# Reviewing a minibinder against a CdiI immunity protein domain

The binder covered a mostly helical surface of a CdiI immunity protein domain-containing protein from Streptomycetaceae, where aliphatic side chains lie among charged ones. The binder itself had 68 residues and three helices.

Target sequence: MTENFTFHGQTTFINRPVDTVLRDFQNTHASVPHEEDLAALLRAVLAAPLNEADREQAAQAVVQVADDLAVPDPDAARNRLASLRTALTGAAGIAQPALDIISRILPLLGS

Starting binder sequence: NNSSEEEEEVAEELREVIIDLILEIAGIPKSDEEMRRKLREAIENMSPEELFDLAIILLEILIERASQ

Structure prediction before any mutation:
Amino acid sequence: MTENFTFHGQTTFINRPVDTVLRDFQNTHASVPHEEDLAALLRAVLAAPLNEADREQAAQAVVQVADDLAVPDPDAARNRLASLRTALTGAAGIAQPALDIISRILPLLGS
Amino acid sequence: NNSSEEEEEVAEELREVIIDLILEIAGIPKSDEEMRRKLREAIENMSPEELFDLAIILLEILIERASQ
């Protein structure tokens, strides 16, 4: 917790070393499905070129997905992932690249 | 600069996550290095925003399948 922002209480991830945040995440969610993938996503979010508030919100969302899967509440997890996707990418700007990748990947997978 | 290098390292890690997720969805062994190479080439030039979108879509698919 930094002295400059302690009284605001909103910077839970940005002011911590990334490796510490990731280690705490992995320890807390060791039995959660896809924990390793979510940890990699969390690392990517923390390094993303986002303003502080958006980065904190996105990091929180990844943790909340893991919490949802721990319940388990997979519908809540998917809804939260969909919201995170919109926050990170904007739905209109990303849909075409994902479709392009899927079309390139399908032939590689065979039938 | 250092920011660009760190972003590329994170993008590489995220690309490996995406490849793992695709192989899991397709039922292909994660040790299939030829398939991993082809997939890596297919996503090599994606921007970080595109990588996030793809990774999240793939997670949604896996979570939906597990809940059925």
């Amino acid at each position: 917790m930094t002295e400059n922002f302690t009284f605001h209480g909103q910077t839970t991830f940005i002011n911590r070393p990334v490796d510490t945040v990731l280690r705490d995440f992995q320890n807390t969610h060791a039995s959660v499905p896809h924990e390793e993938d979510l940890a990699a996503l969390l690392r990517a979010v923390l390094a993303a070129p986002l303003n502080e508030a958006d980065r904190e919100q996105a990091a929180q969302a990844v943790v909340q997905v893991a919490d949802d899967l721990a319940v388990p509440d997979p519908d809540a997890a998917r809804n939260r992932l969909a919201s995170l996707r919109t926050a990170l990418t904007g739905a209109a700007g990303i849909a075409q690249p994902a479709l392009d990748i899927i079309s390139r990947i399908l032939p590689l997978l065979g039938s | 600069n250092n920011s660009s290098e760190e972003e590329e390292e994170v993008a590489e890690e995220l690309r490996e996550v995406i490849i793992d997720l695709i192989l899991e969805i397709a039922g292909i062994p994660k040790s299939d290095e030829e398939m991993r190479r082809k997939l890596r080439e297919a996503i090599e030039n994606m921007s970080p925003e595109e990588l996030f979108d793809l990774a999240i879509i793939l997670l949604e698919i896996l979570i939906e399948r597990a809940s059925q």

Nothing was measured in an assay; all structures and effects on binding were predicted by a model.

## 1. I56K

Binder I56, in helix 3, lay against target L81, L84 and R85. With lysine there, predicted affinity decreased sharply, and the binder could not be placed reliably on the target. The likely cause was the cost of burying a charge beside leucines.

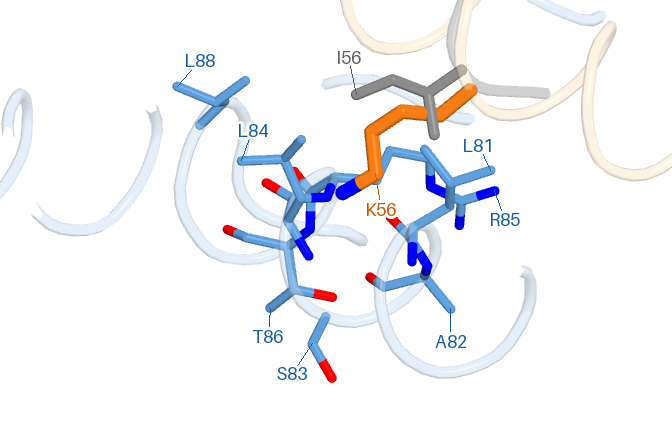
I56K laid onto the earlier pose, with the old side chain gray, the new one orange and target residues, including L81, L84 and R85, blue. Dashes in these pictures mark polar contacts in a single prediction; some don't hold up in repeat predictions, and the text doesn't count them.

## 2. M46I

Binder M46, in the loop before helix 3, touched target I101. The isoleucine design scored level with the start and was set aside. It kept the I101 contact, suggesting that either hydrophobic side chain could serve.

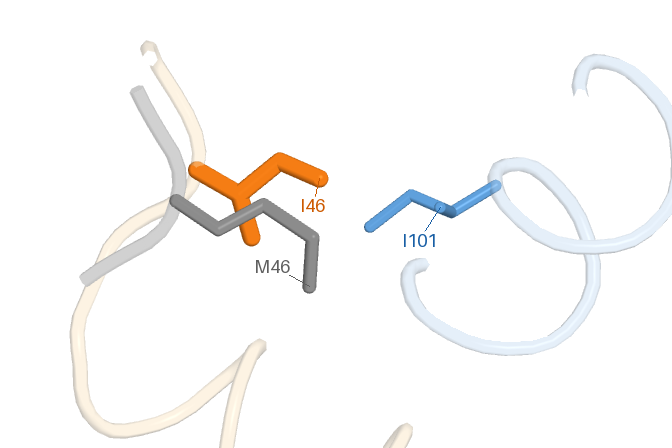
M46I beside target I101.

## 3. V17L

In helix 1, binder V17 rested on target D37 and A40. With leucine, the binder was predicted to bind much more tightly, and this became the best design so far. L17 kept both neighbors and reached target L41, probably filling hydrophobic space that valine was too short to occupy. Elsewhere, binder I56 gained contact with target L41, and binder L58 with target I102.

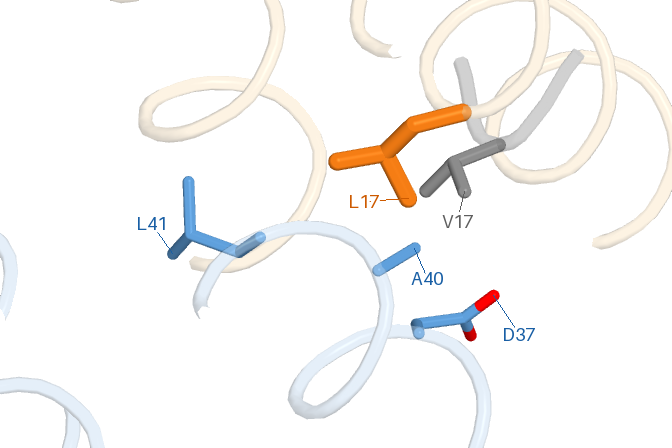
V17L with target D37, A40 and L41.

## 4. E13I

Binder E13, a turn earlier in helix 1, had formed a salt bridge with target R43 at the start and now simply lay against it. Isoleucine increased predicted affinity and was carried forward with V17L. It touched target R43 and A44, although binder A26 lost its packing with target L109. A nonpolar side chain plausibly suited the alanine and the arginine's aliphatic stem.

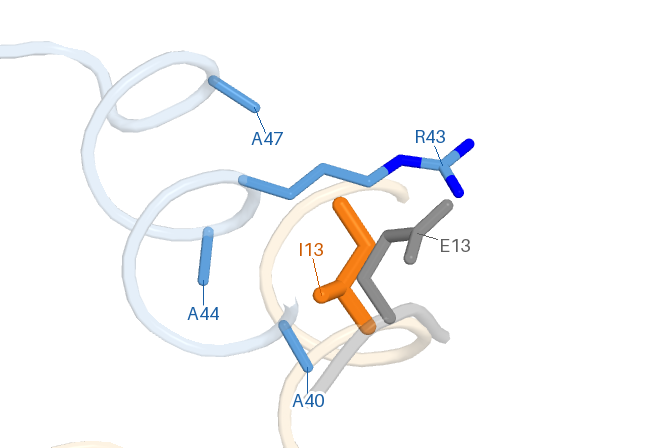
E13I with target A40, R43, A44 and A47.

## 5. E6R

Early in helix 1, binder E6 only grazed target A47 and P49. Reversing its charge with arginine left predicted affinity about the same, so glutamate stayed. R6 came near target R55, a like charge unlikely to help.

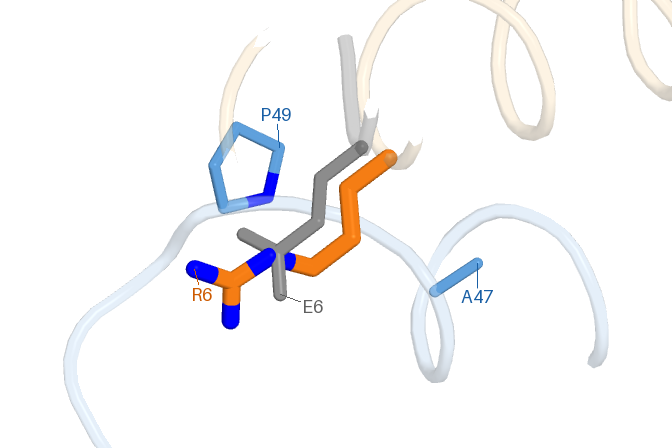
E6R near target A47 and P49.

## 6. A26G

Binder A26, late in helix 1, made marginal contact with target L109. Glycine was neither favored nor disfavored by the calculation and was not adopted. The contact remained faint, suggesting that the methyl group contributed little. Binder D53 also gained contact with target I94.

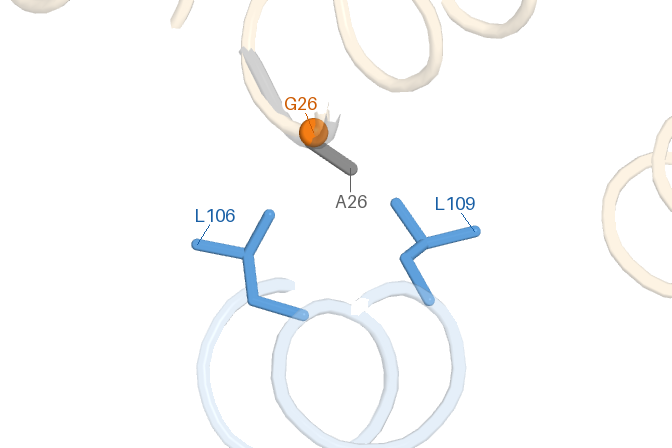
A26G near target L106 and L109.

## 7. I57T

Binder I57, in helix 3, sat against target R85 and A98. The threonine design scored above the best design so far and replaced it. T57 formed a hydrogen bond with target R85. A smaller, more polar residue may have fitted better beside the arginine, though this comparison could not separate the new bond from the removal of isoleucine.

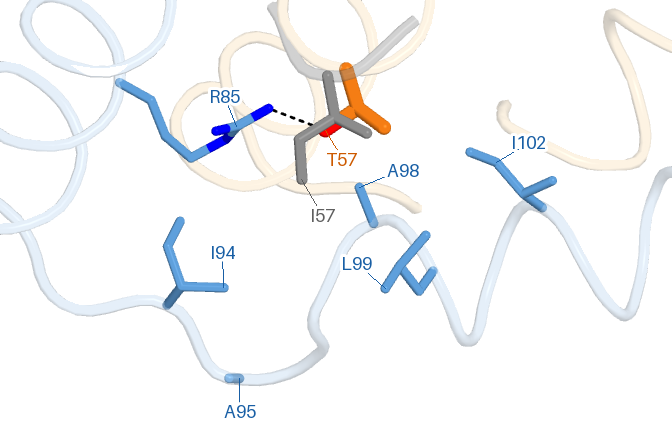
I57T with target R85, A98 and their neighbors.

## 8. I13Y

Binder I13 covered target R43 and A44. With tyrosine in its place, the design was expected to be a weaker binder and was dropped. The ring kept those neighbors and added target A47, so the contacts alone did not explain the decline. Its bulk or hydroxyl may have suited the patch poorly.

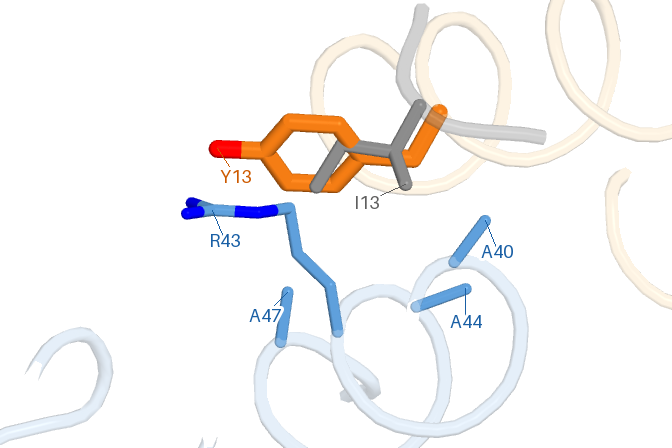
I13Y with target A40, R43, A44 and A47.

## 9. V10A

In helix 1, binder V10 touched target A47 and A48. Trimming it to alanine made little difference to predicted affinity, and valine was retained. A10 still reached both residues, while binder E6 and E9 gained contact with target P49 and A47, respectively, perhaps offsetting the lost bulk.

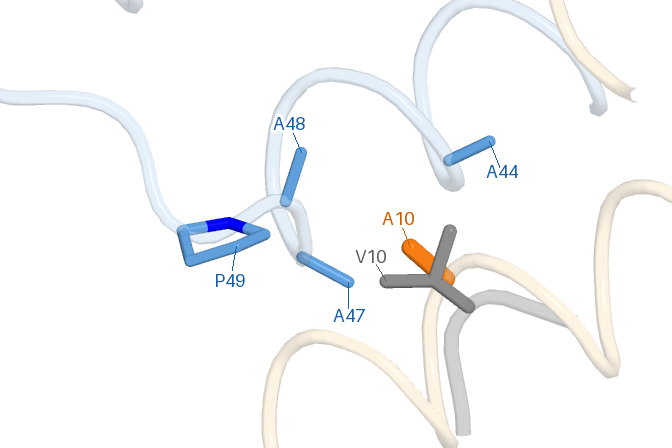
V10A with target A44, A47, A48 and P49.

## 10. E6R

Binder E6, now just brushing target P49, was again changed to arginine. The design scored about the same as the best design so far and was not kept. R6 hydrogen-bonded to the backbone of target A47 and A48 but lay near target R55. Repulsion or exposure to water may have cancelled any benefit.

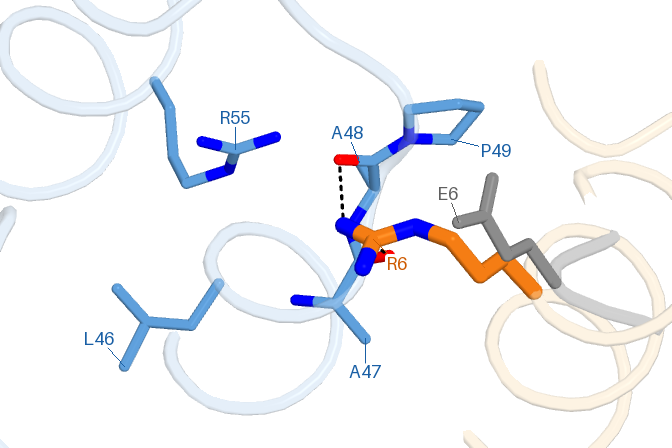
E6R with target A47, A48, P49 and R55.

## 11. I13Q

Glutamine replaced binder I13, which lay across target R43 and A44. The calculation disfavored the mutation, and isoleucine stayed. Q13 touched only R43, and binder V10 lost contact with target A48. Together with glutamate and tyrosine, this pointed to a preference for a compact, nonpolar side chain.

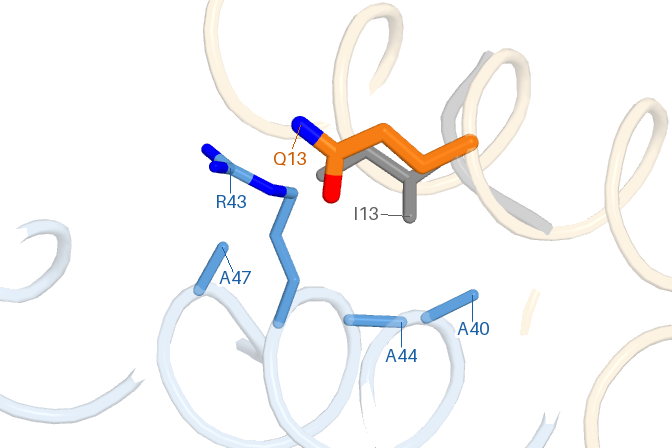
I13Q with target A40, R43, A44 and A47.

## 12. T57L

Binder T57, hydrogen-bonded to target R85, was changed to leucine. Predicted affinity held steady, and threonine remained. L57 leaned on R85 without the bond, and binder E60 gained contact with target A82. The hydrogen bond therefore seemed dispensable, and the earlier gain may have come from removing isoleucine's particular shape.

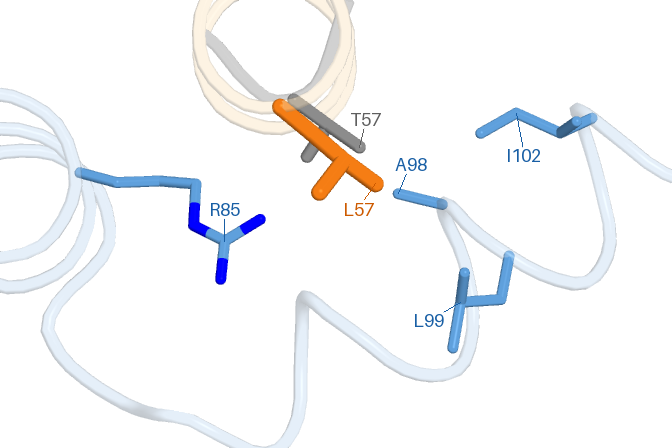
T57L with target R85, A98, L99 and I102.

## 13. I56V

Binder I56, nestled against target L81, L84 and R85, was shortened to valine. The design was predicted to bind about as tightly and was not carried forward. V56 lost the L84 contact, while binder E64 gained a salt bridge with target R78. The site apparently tolerated a smaller hydrophobic residue far better than lysine.

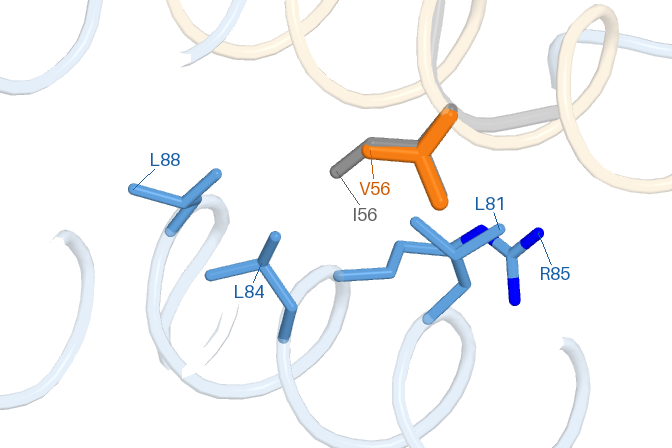
I56V with target L81, L84, R85 and L88.

## 14. L21T

In helix 1, binder L21 lay over target D37. The threonine design was predicted to bind more weakly and was discarded. T21 hardly reached D37, and binder L59 traded contact with target L38 for D37. Leucine's reach probably mattered more than polarity, even beside an acidic residue.

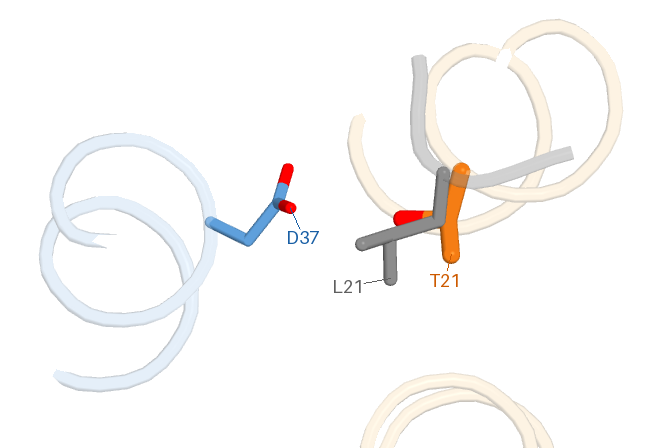
L21T beside target D37.

## 15. E64W

Late in helix 3, binder E64 rested against target R78. Tryptophan scored on a par with it, so glutamate was kept. W64 also lay against R78, while binder E60 gained target A82 and binder L59 lost target L38. The large ring seemed to offer no net advantage at this edge.

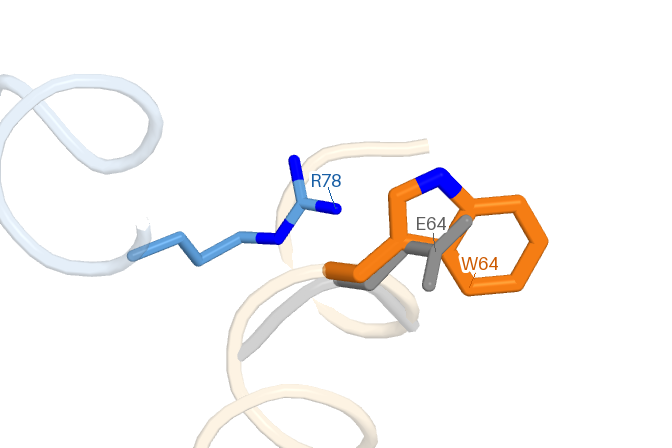
E64W beside target R78.

## 16. L59N

Binder L59, in helix 3, bridged target L38 and L81. The asparagine design scored far below the best design so far and was rejected. No trustworthy bound arrangement emerged, so its contacts were unknown. A short polar amide between leucines would probably sacrifice hydrophobic packing and lack hydrogen-bond partners.

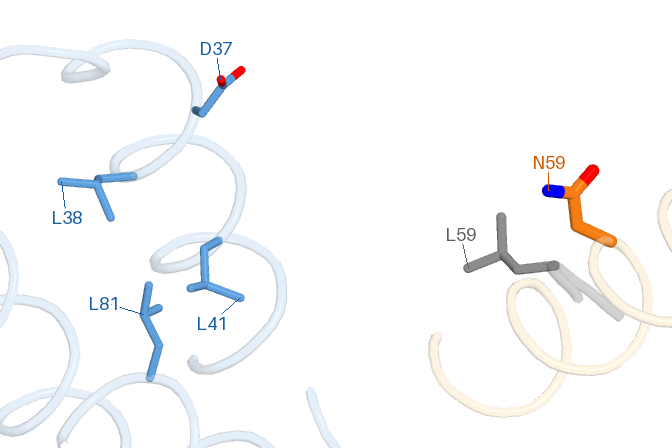
L59N with target D37, L38, L41 and L81.

## What the target favored

The best design overall carried E13I/V17L/I57T. It was predicted to bind much more tightly than the start, with a confidently modelled interface.

Final binder sequence: NNSSEEEEEVAEILRELIIDLILEIAGIPKSDEEMRRKLREAIENMSPEELFDLAITLLEILIERASQ

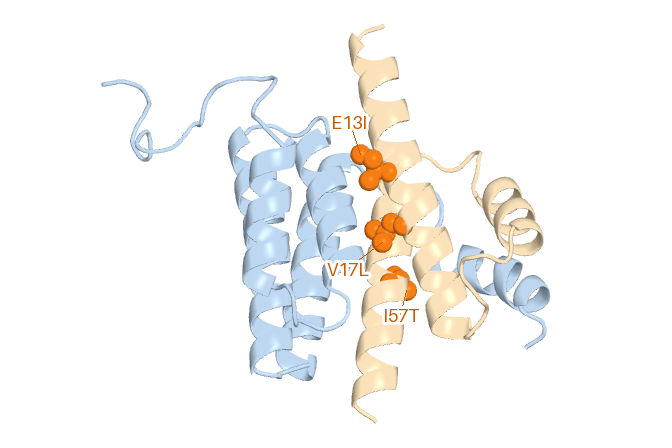
The final complex, with the target pale blue, the binder pale orange and the E13I/V17L/I57T side chains as orange spheres.

Along binder helix 1, the predictions favored aliphatic side chains with enough reach: isoleucine at 13 against target R43 and A44, leucine at 17 extending to target L41, and leucine at 21 over target D37. In helix 3, they favored hydrophobic residues near target L81, with isoleucine or valine at 56 and leucine at 59. Position 57, beside target R85, accepted threonine or leucine about equally.

In the final model, binder F52 also occupied a hydrophobic patch including target L41, V45 and L88, and binder D53 and E60 formed salt bridges with target R85, but none of these was mutated. The mutations at binder positions 6, 10, 26, 46 and 64 changed little.

The calculation most strongly disfavored lysine at binder position 56 and asparagine at 59, which argued for keeping those sites nonpolar. Tyrosine or glutamine at 13 and threonine at 21 were also disfavored.